A minibinder against bacterial translation initiation factor IF-1

The target, bacterial translation initiation factor IF-1: MSKDVIELIGVVKESFPNATFRVRIISDQAKDHELLCTLAGRMRVHRVRILPGDRVKVEMTPYDLEKGRITYRLHADAPLTGLPGAPSVPASPAANPAPTPNPNPTPSPRP

The starting binder, a helical protein of 89 residues: SNSEAFDIQLSWAEVDIRRVKRELPDAETLGELEYLENIHQDVVYDAEDLAEQVEEMSPKQKRRLREIQRQVEILKRKLAEKRAELEAQ

Folding the sequences together gives this model.
């Protein structure tokens, strides 16, 4: 019941100062639309690095279709699930493919 | 486009505050509470980052930041109250 946000998959096109990014959406709902995104706070804490060309999960609100937030960096070894036009569908397992390598978009909060 | 980045960060903090306010009354488990605490913590980090750059923000953006900071403190107390409630069960 997360009507406040729409989750999409995109590709980072450009990195800007202040940790903002231009992301082109590959999910069907907004294919080829570009968002200006920031990193979610948990990604900032875990110092997740985002580079042009990376595939990312982003959130967008119905309030502003030009702005987004990067919540998860997808690994290259999962590109088939994030292919252009791929549905942003699966309520699949956790967004964490590996619990350890880096503090991904769902980083554990600190105790 | 620093101003655009500020607007994006402010808007996401505002969304997250609303999510916590909406869902907190209905949280029944420590797991549900931890989820909301994580969202609140993301807002804390965003607010701290914005505050370090406040000199570059417009007056409207500064007003939004101050309101976010106020809500962060209110939610911090409400989250702590809910945690005490759930742990007493």

The site spans the target's strands, including L36, T38, K67 and R69, and a helical stretch bearing G41, R42, R44 and V45. The binder's first helix lies against the strands, and its second meets the helical stretch. All structures here are computed, and every effect on binding is a prediction rather than a measurement. Each variant is made from, and compared with, the best design so far, called the template.

What happens with I8F, which enlarges a first-helix side chain resting on target L36, T38 and K67? The ranking hardly moves, and the template stays. Phenylalanine adds target C37, but the binder shifts: its Q9 trades target T38 for R44, and its D16 nears the like-charged target E59. Gains and costs may cancel.

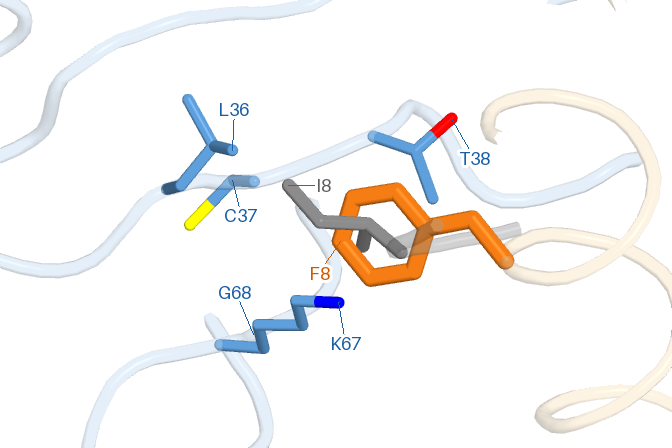
I8F among target L36, C37, T38 and K67, with the old side chain gray, the new one orange and target residues blue. Only one of the repeated predictions is pictured each time, with dashes for its possible hydrogen bonds; the text counts only contacts that most of the models share.

How do W12H, V15L, Y45N and D49Q fare together? Binder W12 lies against target V5, E59, M60, T61, G68 and R69 and hydrogen-bonds to the G68 backbone, while binder V15 grazes target V5 and T61. On the second helix, Y45 covers target G41 and V45, and D49 pairs with target R44. This variant ranks far worse and cannot be placed reliably on the target. Losing the broad tryptophan ring is a plausible cause, though no mutation is isolated.

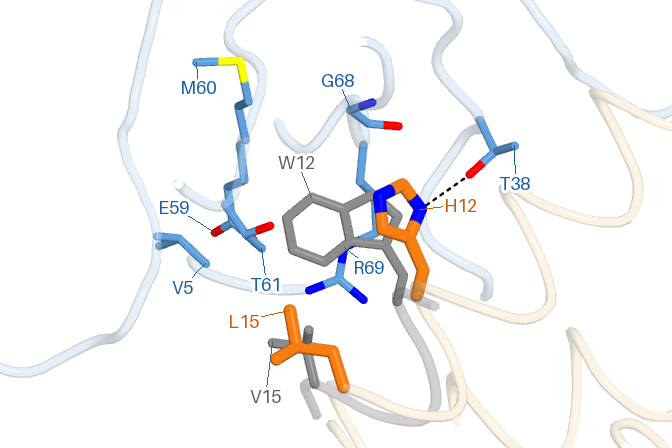
W12H and V15L with target V5, E59, M60, T61, G68 and R69.

Does it matter if R18E reverses a first-helix charge that only brushes target D4 and Y63? Predicted stability is essentially unchanged. The glutamate finds no lasting partner, suggesting that this position lies at the margin of the interface.

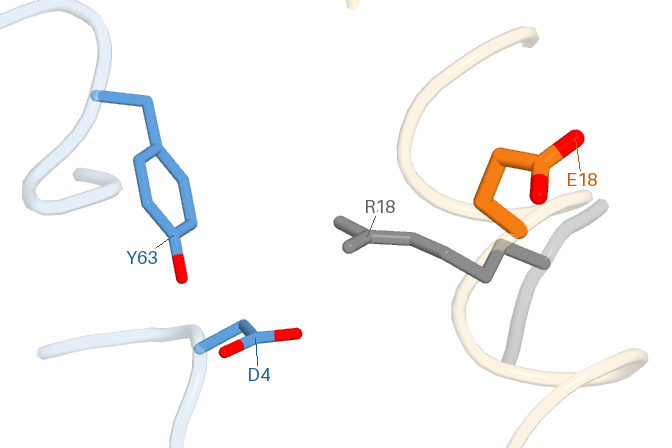
R18E beside target D4 and Y63.

What does one extra methylene do in D42E? This second-helix aspartate touches target G41 and R42, forming a salt bridge with R42 and a hydrogen bond to its backbone. The mutation is predicted to stabilize the complex greatly, and it enters the template. Glutamate keeps both bonds and also hydrogen-bonds to the target G41 backbone, although binder Q9 eases off target T38. The longer reach probably lets the carboxylate meet the backbone amides more fully.

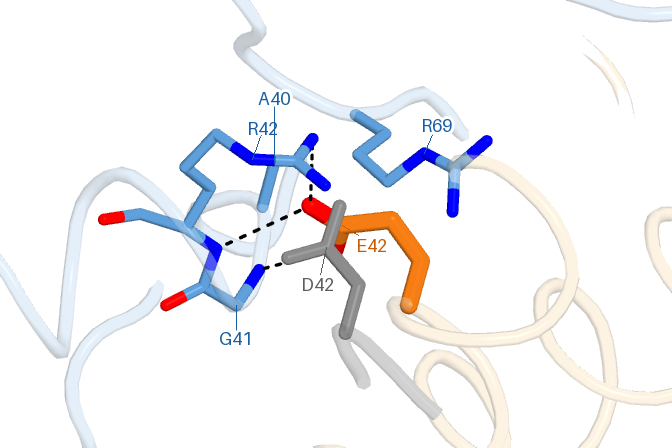
D42E with target A40, G41, R42 and R69.

What if R19L, E23D, Y35F and Y45L come together? Binder R19 touches target V5 near the positive target R69, binder E23 skims target M1 and S2, binder Y35 has no regular partner, and binder Y45 covers target G41, R42 and V45. The result ranks far worse. Binder L19 now meets target S2, and binder L45 loses target R42, while the other two positions change little. Any relief of charge repulsion seems outweighed, perhaps by the loss of the tyrosine's flat face.

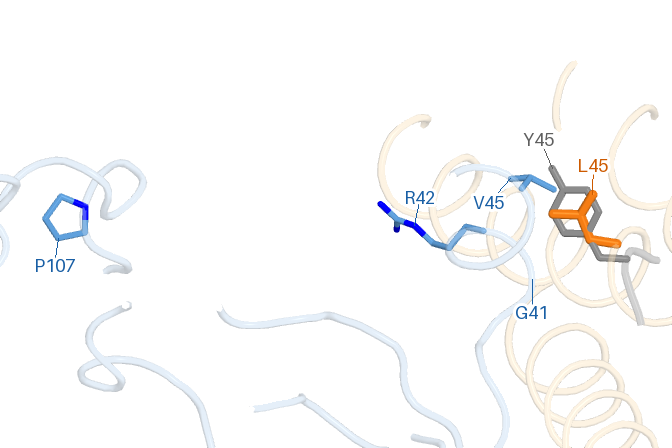
Y45L against target G41, R42 and V45.

Where do N2Q, A5Y, R22H and E42T lead? Binder N2 grazes target N18 and binder A5 rests on it, while binder R22 pairs with target D4 and binder E42 holds target G41 and R42. The set is predicted to destabilize the complex severely, leaving no dependable model of the contacts. Threonine lacks glutamate's reach and charge, and tyrosine may crowd the alanine's space, but their effects cannot be separated.

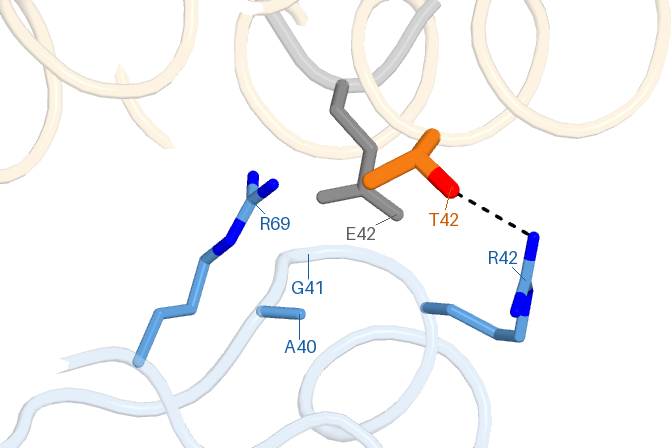
E42T with target A40, G41, R42 and R69.

How does the target receive Q9R, at a first-helix position in faint contact with its T38 and R44? This variant ranks worse. Arginine lies more fully against both residues, but brings its positive charge close to target R44, and the repulsion probably costs more than the packing returns.

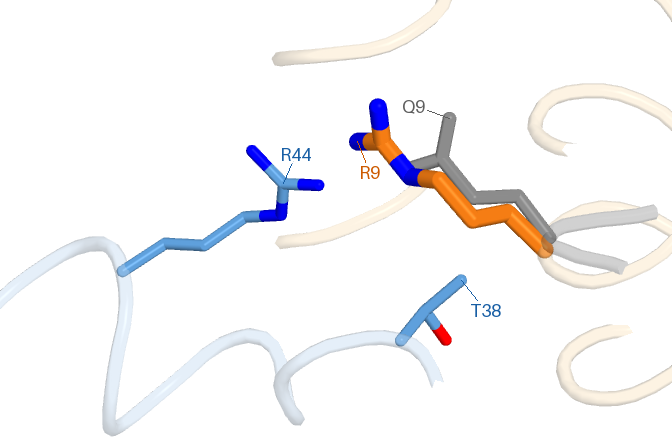
Q9R beside target T38 and R44.

What about I8L, which merely moves a branch in the side chain facing target L36, T38 and K67? It ranks better and is carried forward. Leucine keeps those neighbors and adds target C37, while binder W12 regains target V5. Phenylalanine also reaches C37, without benefit and on an earlier template, so the advantage likely lies in overall fit more than in that contact.

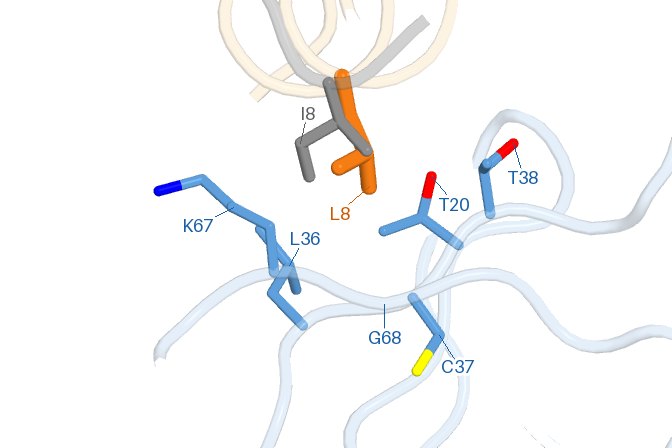
I8L among target T20, L36, C37, T38 and K67.

What follows from Y35E, where the second-helix tyrosine only skims target S2? The mutation is predicted to destabilize the complex. Glutamate makes no persistent contact with the target, and binder Q9 settles against target R44. These small changes do not explain the decline.

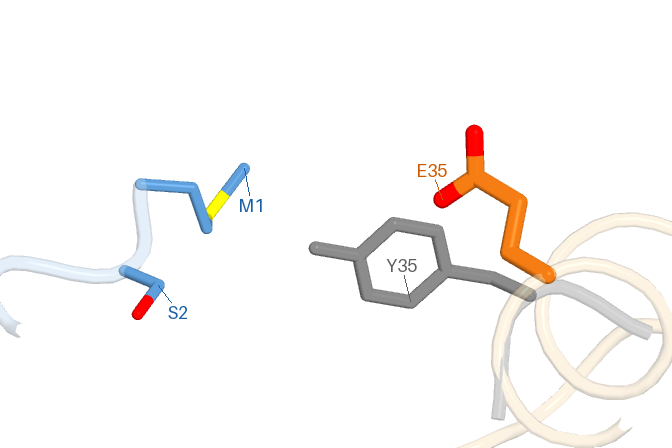
Y35E near target M1 and S2.

And Q41E, which puts an acid where a second-helix glutamine brushes target R42? It ranks far worse. Yet the glutamate forms a salt bridge with target R42, and binder D46 gains a hydrogen bond to the target G41 backbone, so the contacts alone do not account for the result. Crowding negative charge beside binder E42 is one possibility.

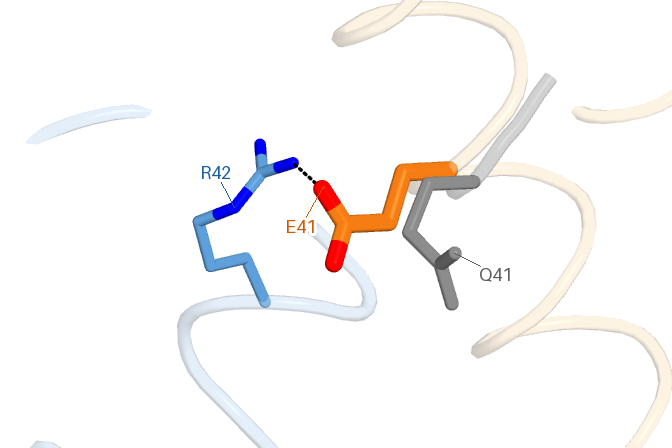
Q41E beside target R42.

What is the joint effect of R19M, E23R, Q41F and D49S? Binder R19 and E23 both hydrogen-bond to target S2 and touch target V5 and M1, respectively; binder Q41 grazes target R42, and binder D49 pairs with target R44. Strong destabilization is predicted. The hydrogen bonds and the salt bridge disappear, though binder R23 still touches target S2, and binder F41 finds no partner. Losing these polar links together may explain the drop.

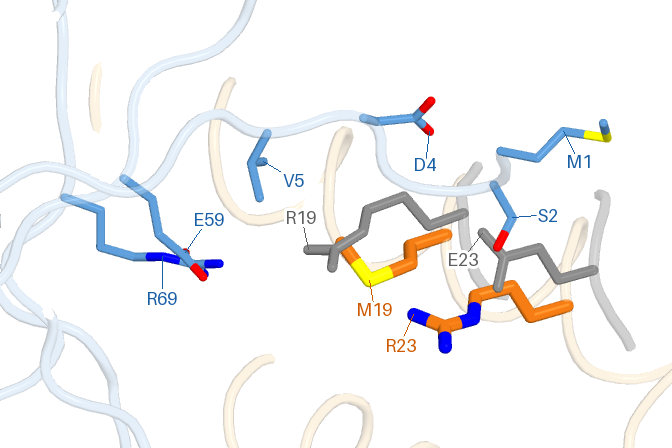
R19M and E23R with target M1, S2, D4, V5 and R69.

How does the template respond to N2D, R19E, N38K and Y45L? Binder N2 and N38 lightly touch target N18 and R42, respectively; binder R19 meets target S2 and V5, and binder Y45 covers the target's helical stretch. The variant ranks far worse, and its placement is uncertain. Lysine may repel target R42, and Y45L appears in a second poor combination, which is suggestive but not proof.

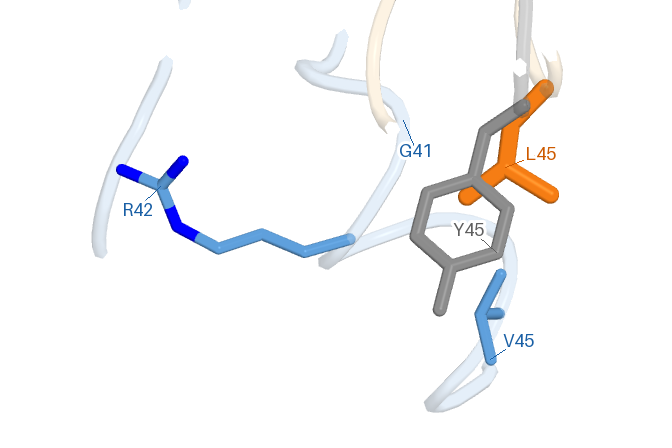
Y45L with target G41, R42 and V45.

Does trimming a second-helix valine that has no regular target contact, V43A, make a difference? The variant ranks level with the template, which stays. Alanine likewise keeps clear of the target, so the extra bulk appears dispensable.

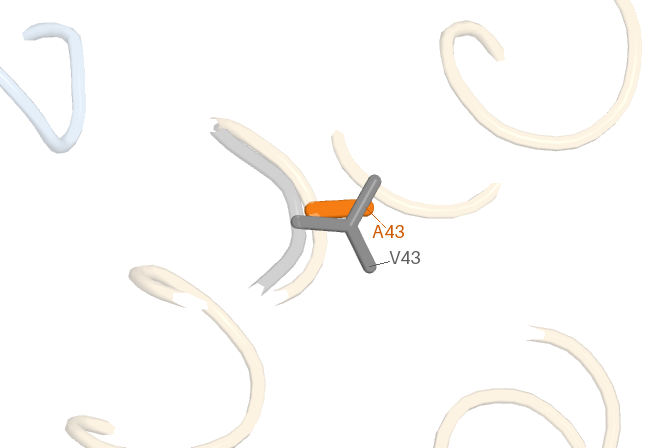
V43A, with no target residue close enough to be drawn.

What comes of L8V, W12H, D16R and E32K? Binder L8 and W12 lie on the target's strands, binder D16 forms a salt bridge with target R69, and binder E32 has no lasting partner. Together the mutations are predicted to destabilize the complex greatly, and no trustworthy arrangement emerges. Histidine offers less surface than tryptophan, and D16R would confront target R69 with a like charge; either could contribute.

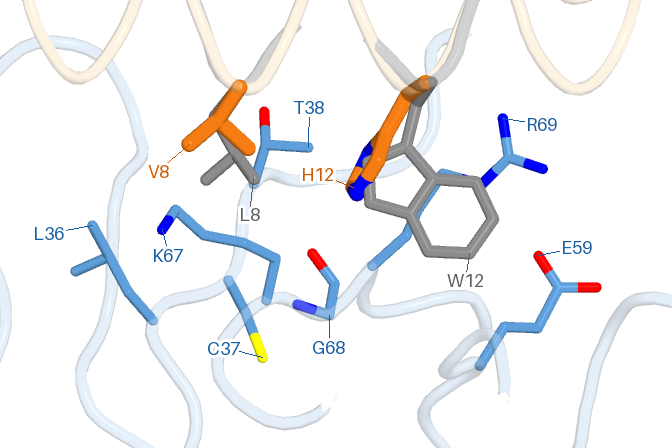
W12H and L8V laid onto the earlier design's pose, with target L36, T38, E59, K67, G68 and R69.

What should we expect from Q9L, E23H, Y35E and D49E? Binder Q9 grazes target T38 and R44, binder E23 touches target M1 and hydrogen-bonds to S2, binder Y35 skims target S2, and binder D49 pairs with target R44. This variant ranks better, and all four mutations join the template. Binder L9 rests on target T38, binder H23 hydrogen-bonds to target D4, and both H23 and binder E35 meet target M1, while binder E49 only brushes target R44. Elsewhere, binder S1, D7 and L8 gain target N18, K67 and T20, respectively. Better packing may offset the lost salt bridge, but no single mutation earns the credit, and Y35E alone ranks worse.

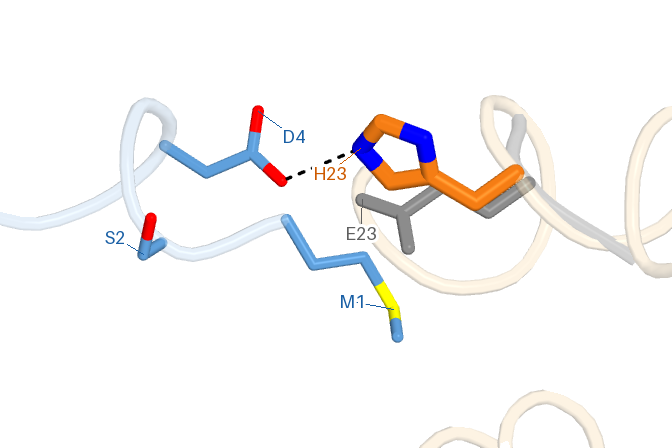
E23H with target M1, S2 and D4.

How does S1Q play out at the binder's tip, where the backbone hydrogen-bonds to target N18? The ranking holds steady, and serine stays. Glutamine preserves the bond, presumably because a backbone interaction asks little of the side chain.

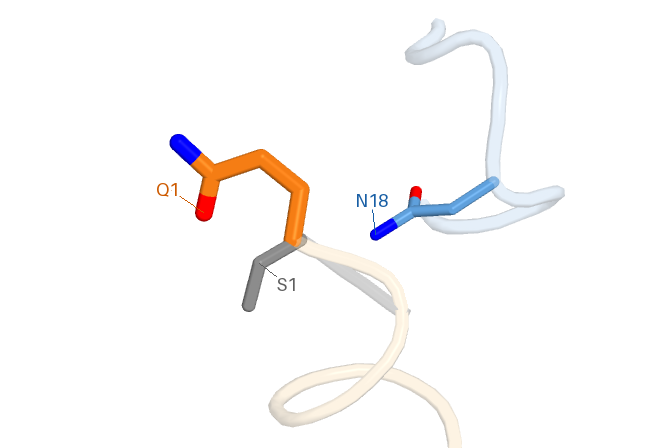
S1Q beside target N18.

What of L8V, V43A, E55D and Q61L? Of these binder positions only L8 engages the target, at T20, L36, C37, T38 and K67. Predicted stability is about the same, so the template is retained. Valine gives up target T20 and C37, and the other three remain out of contact. This template may tolerate a smaller side chain here, or the other mutations may compensate.

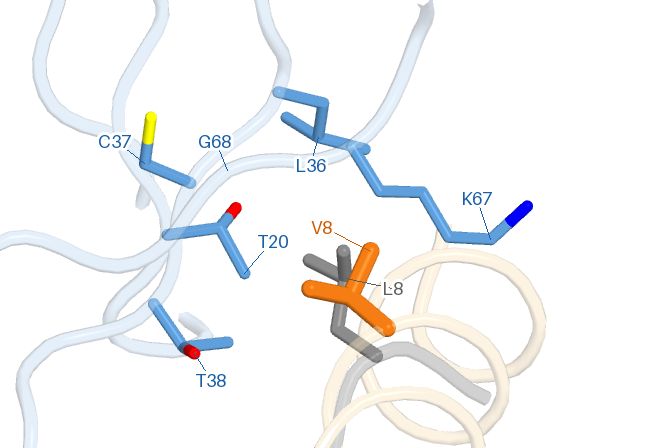
L8V among target T20, L36, C37, T38 and K67.

What does a ring do in N2Y, where the binder's asparagine just reaches target N18? The variant ranks neither better nor worse and is set aside. Tyrosine leans on target N18, but binder D7 loses its salt bridge to target K67, and binder H23 and E35 leave target M1. This looks like an even trade.

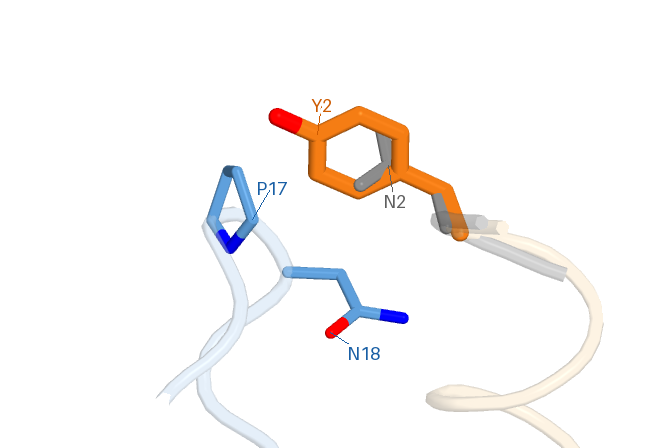
N2Y beside target P17 and N18.

Does length matter in E4D, which shortens a first-helix acid lying against target L36? No appreciable change is predicted, and glutamate stays. Aspartate hardly reaches target L36, suggesting that this contact contributes little.

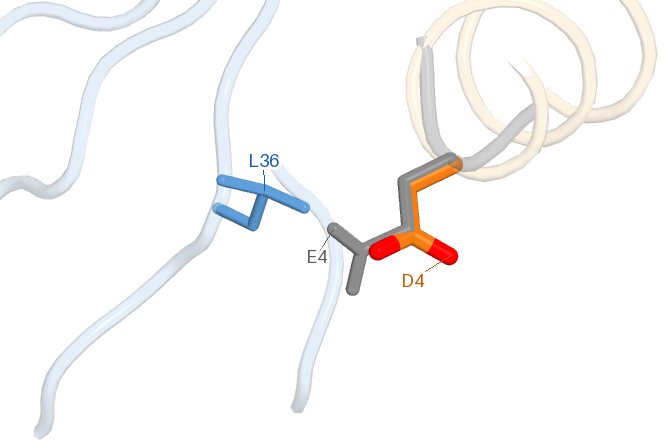
E4D beside target L36, with the old binder laid onto the new pose.

The best design overall carries I8L, Q9L, E23H, Y35E, D42E and D49E. It ranks far better than the start, and its interface is modeled with confidence.

Its sequence is: SNSEAFDLLLSWAEVDIRRVKRHLPDAETLGELEELENIHQEVVYDAEELAEQVEEMSPKQKRRLREIQRQVEILKRKLAEKRAELEAQ

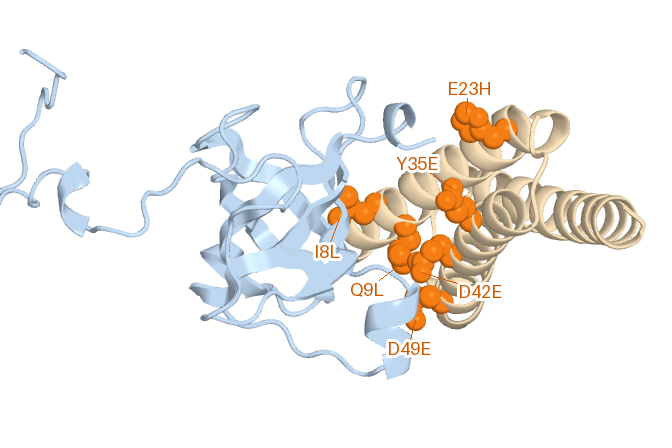
The whole final complex, with the target pale blue, the binder pale orange and side chains that differ from the start as orange spheres.

What, then, does IF-1 want from a binder? Along the first helix, the predictions favor hydrophobic side chains against the target's strands: leucine at position 8 over target L36, C37 and T38, and tryptophan at 12 bonded to the target G68 backbone, supported by an acid at 16 facing target R69. On the second helix they favor glutamate at 42, the largest gain from a single mutation, reaching the backbone of target G41 and R42, with tyrosine at 45 alongside. The case for binder W12, D16 and Y45 rests on contacts and combined mutations, as does that for binder L9, R19 and H23.

The predictions disfavor arginine at binder position 9 near target R44, glutamate at 41 despite its salt bridge, and the combinations that shrink binder W12 or Y45 or replace binder R19. Binder positions 1, 2, 4, 18 and 43 tolerate the substitutions tried, with little predicted effect on binding.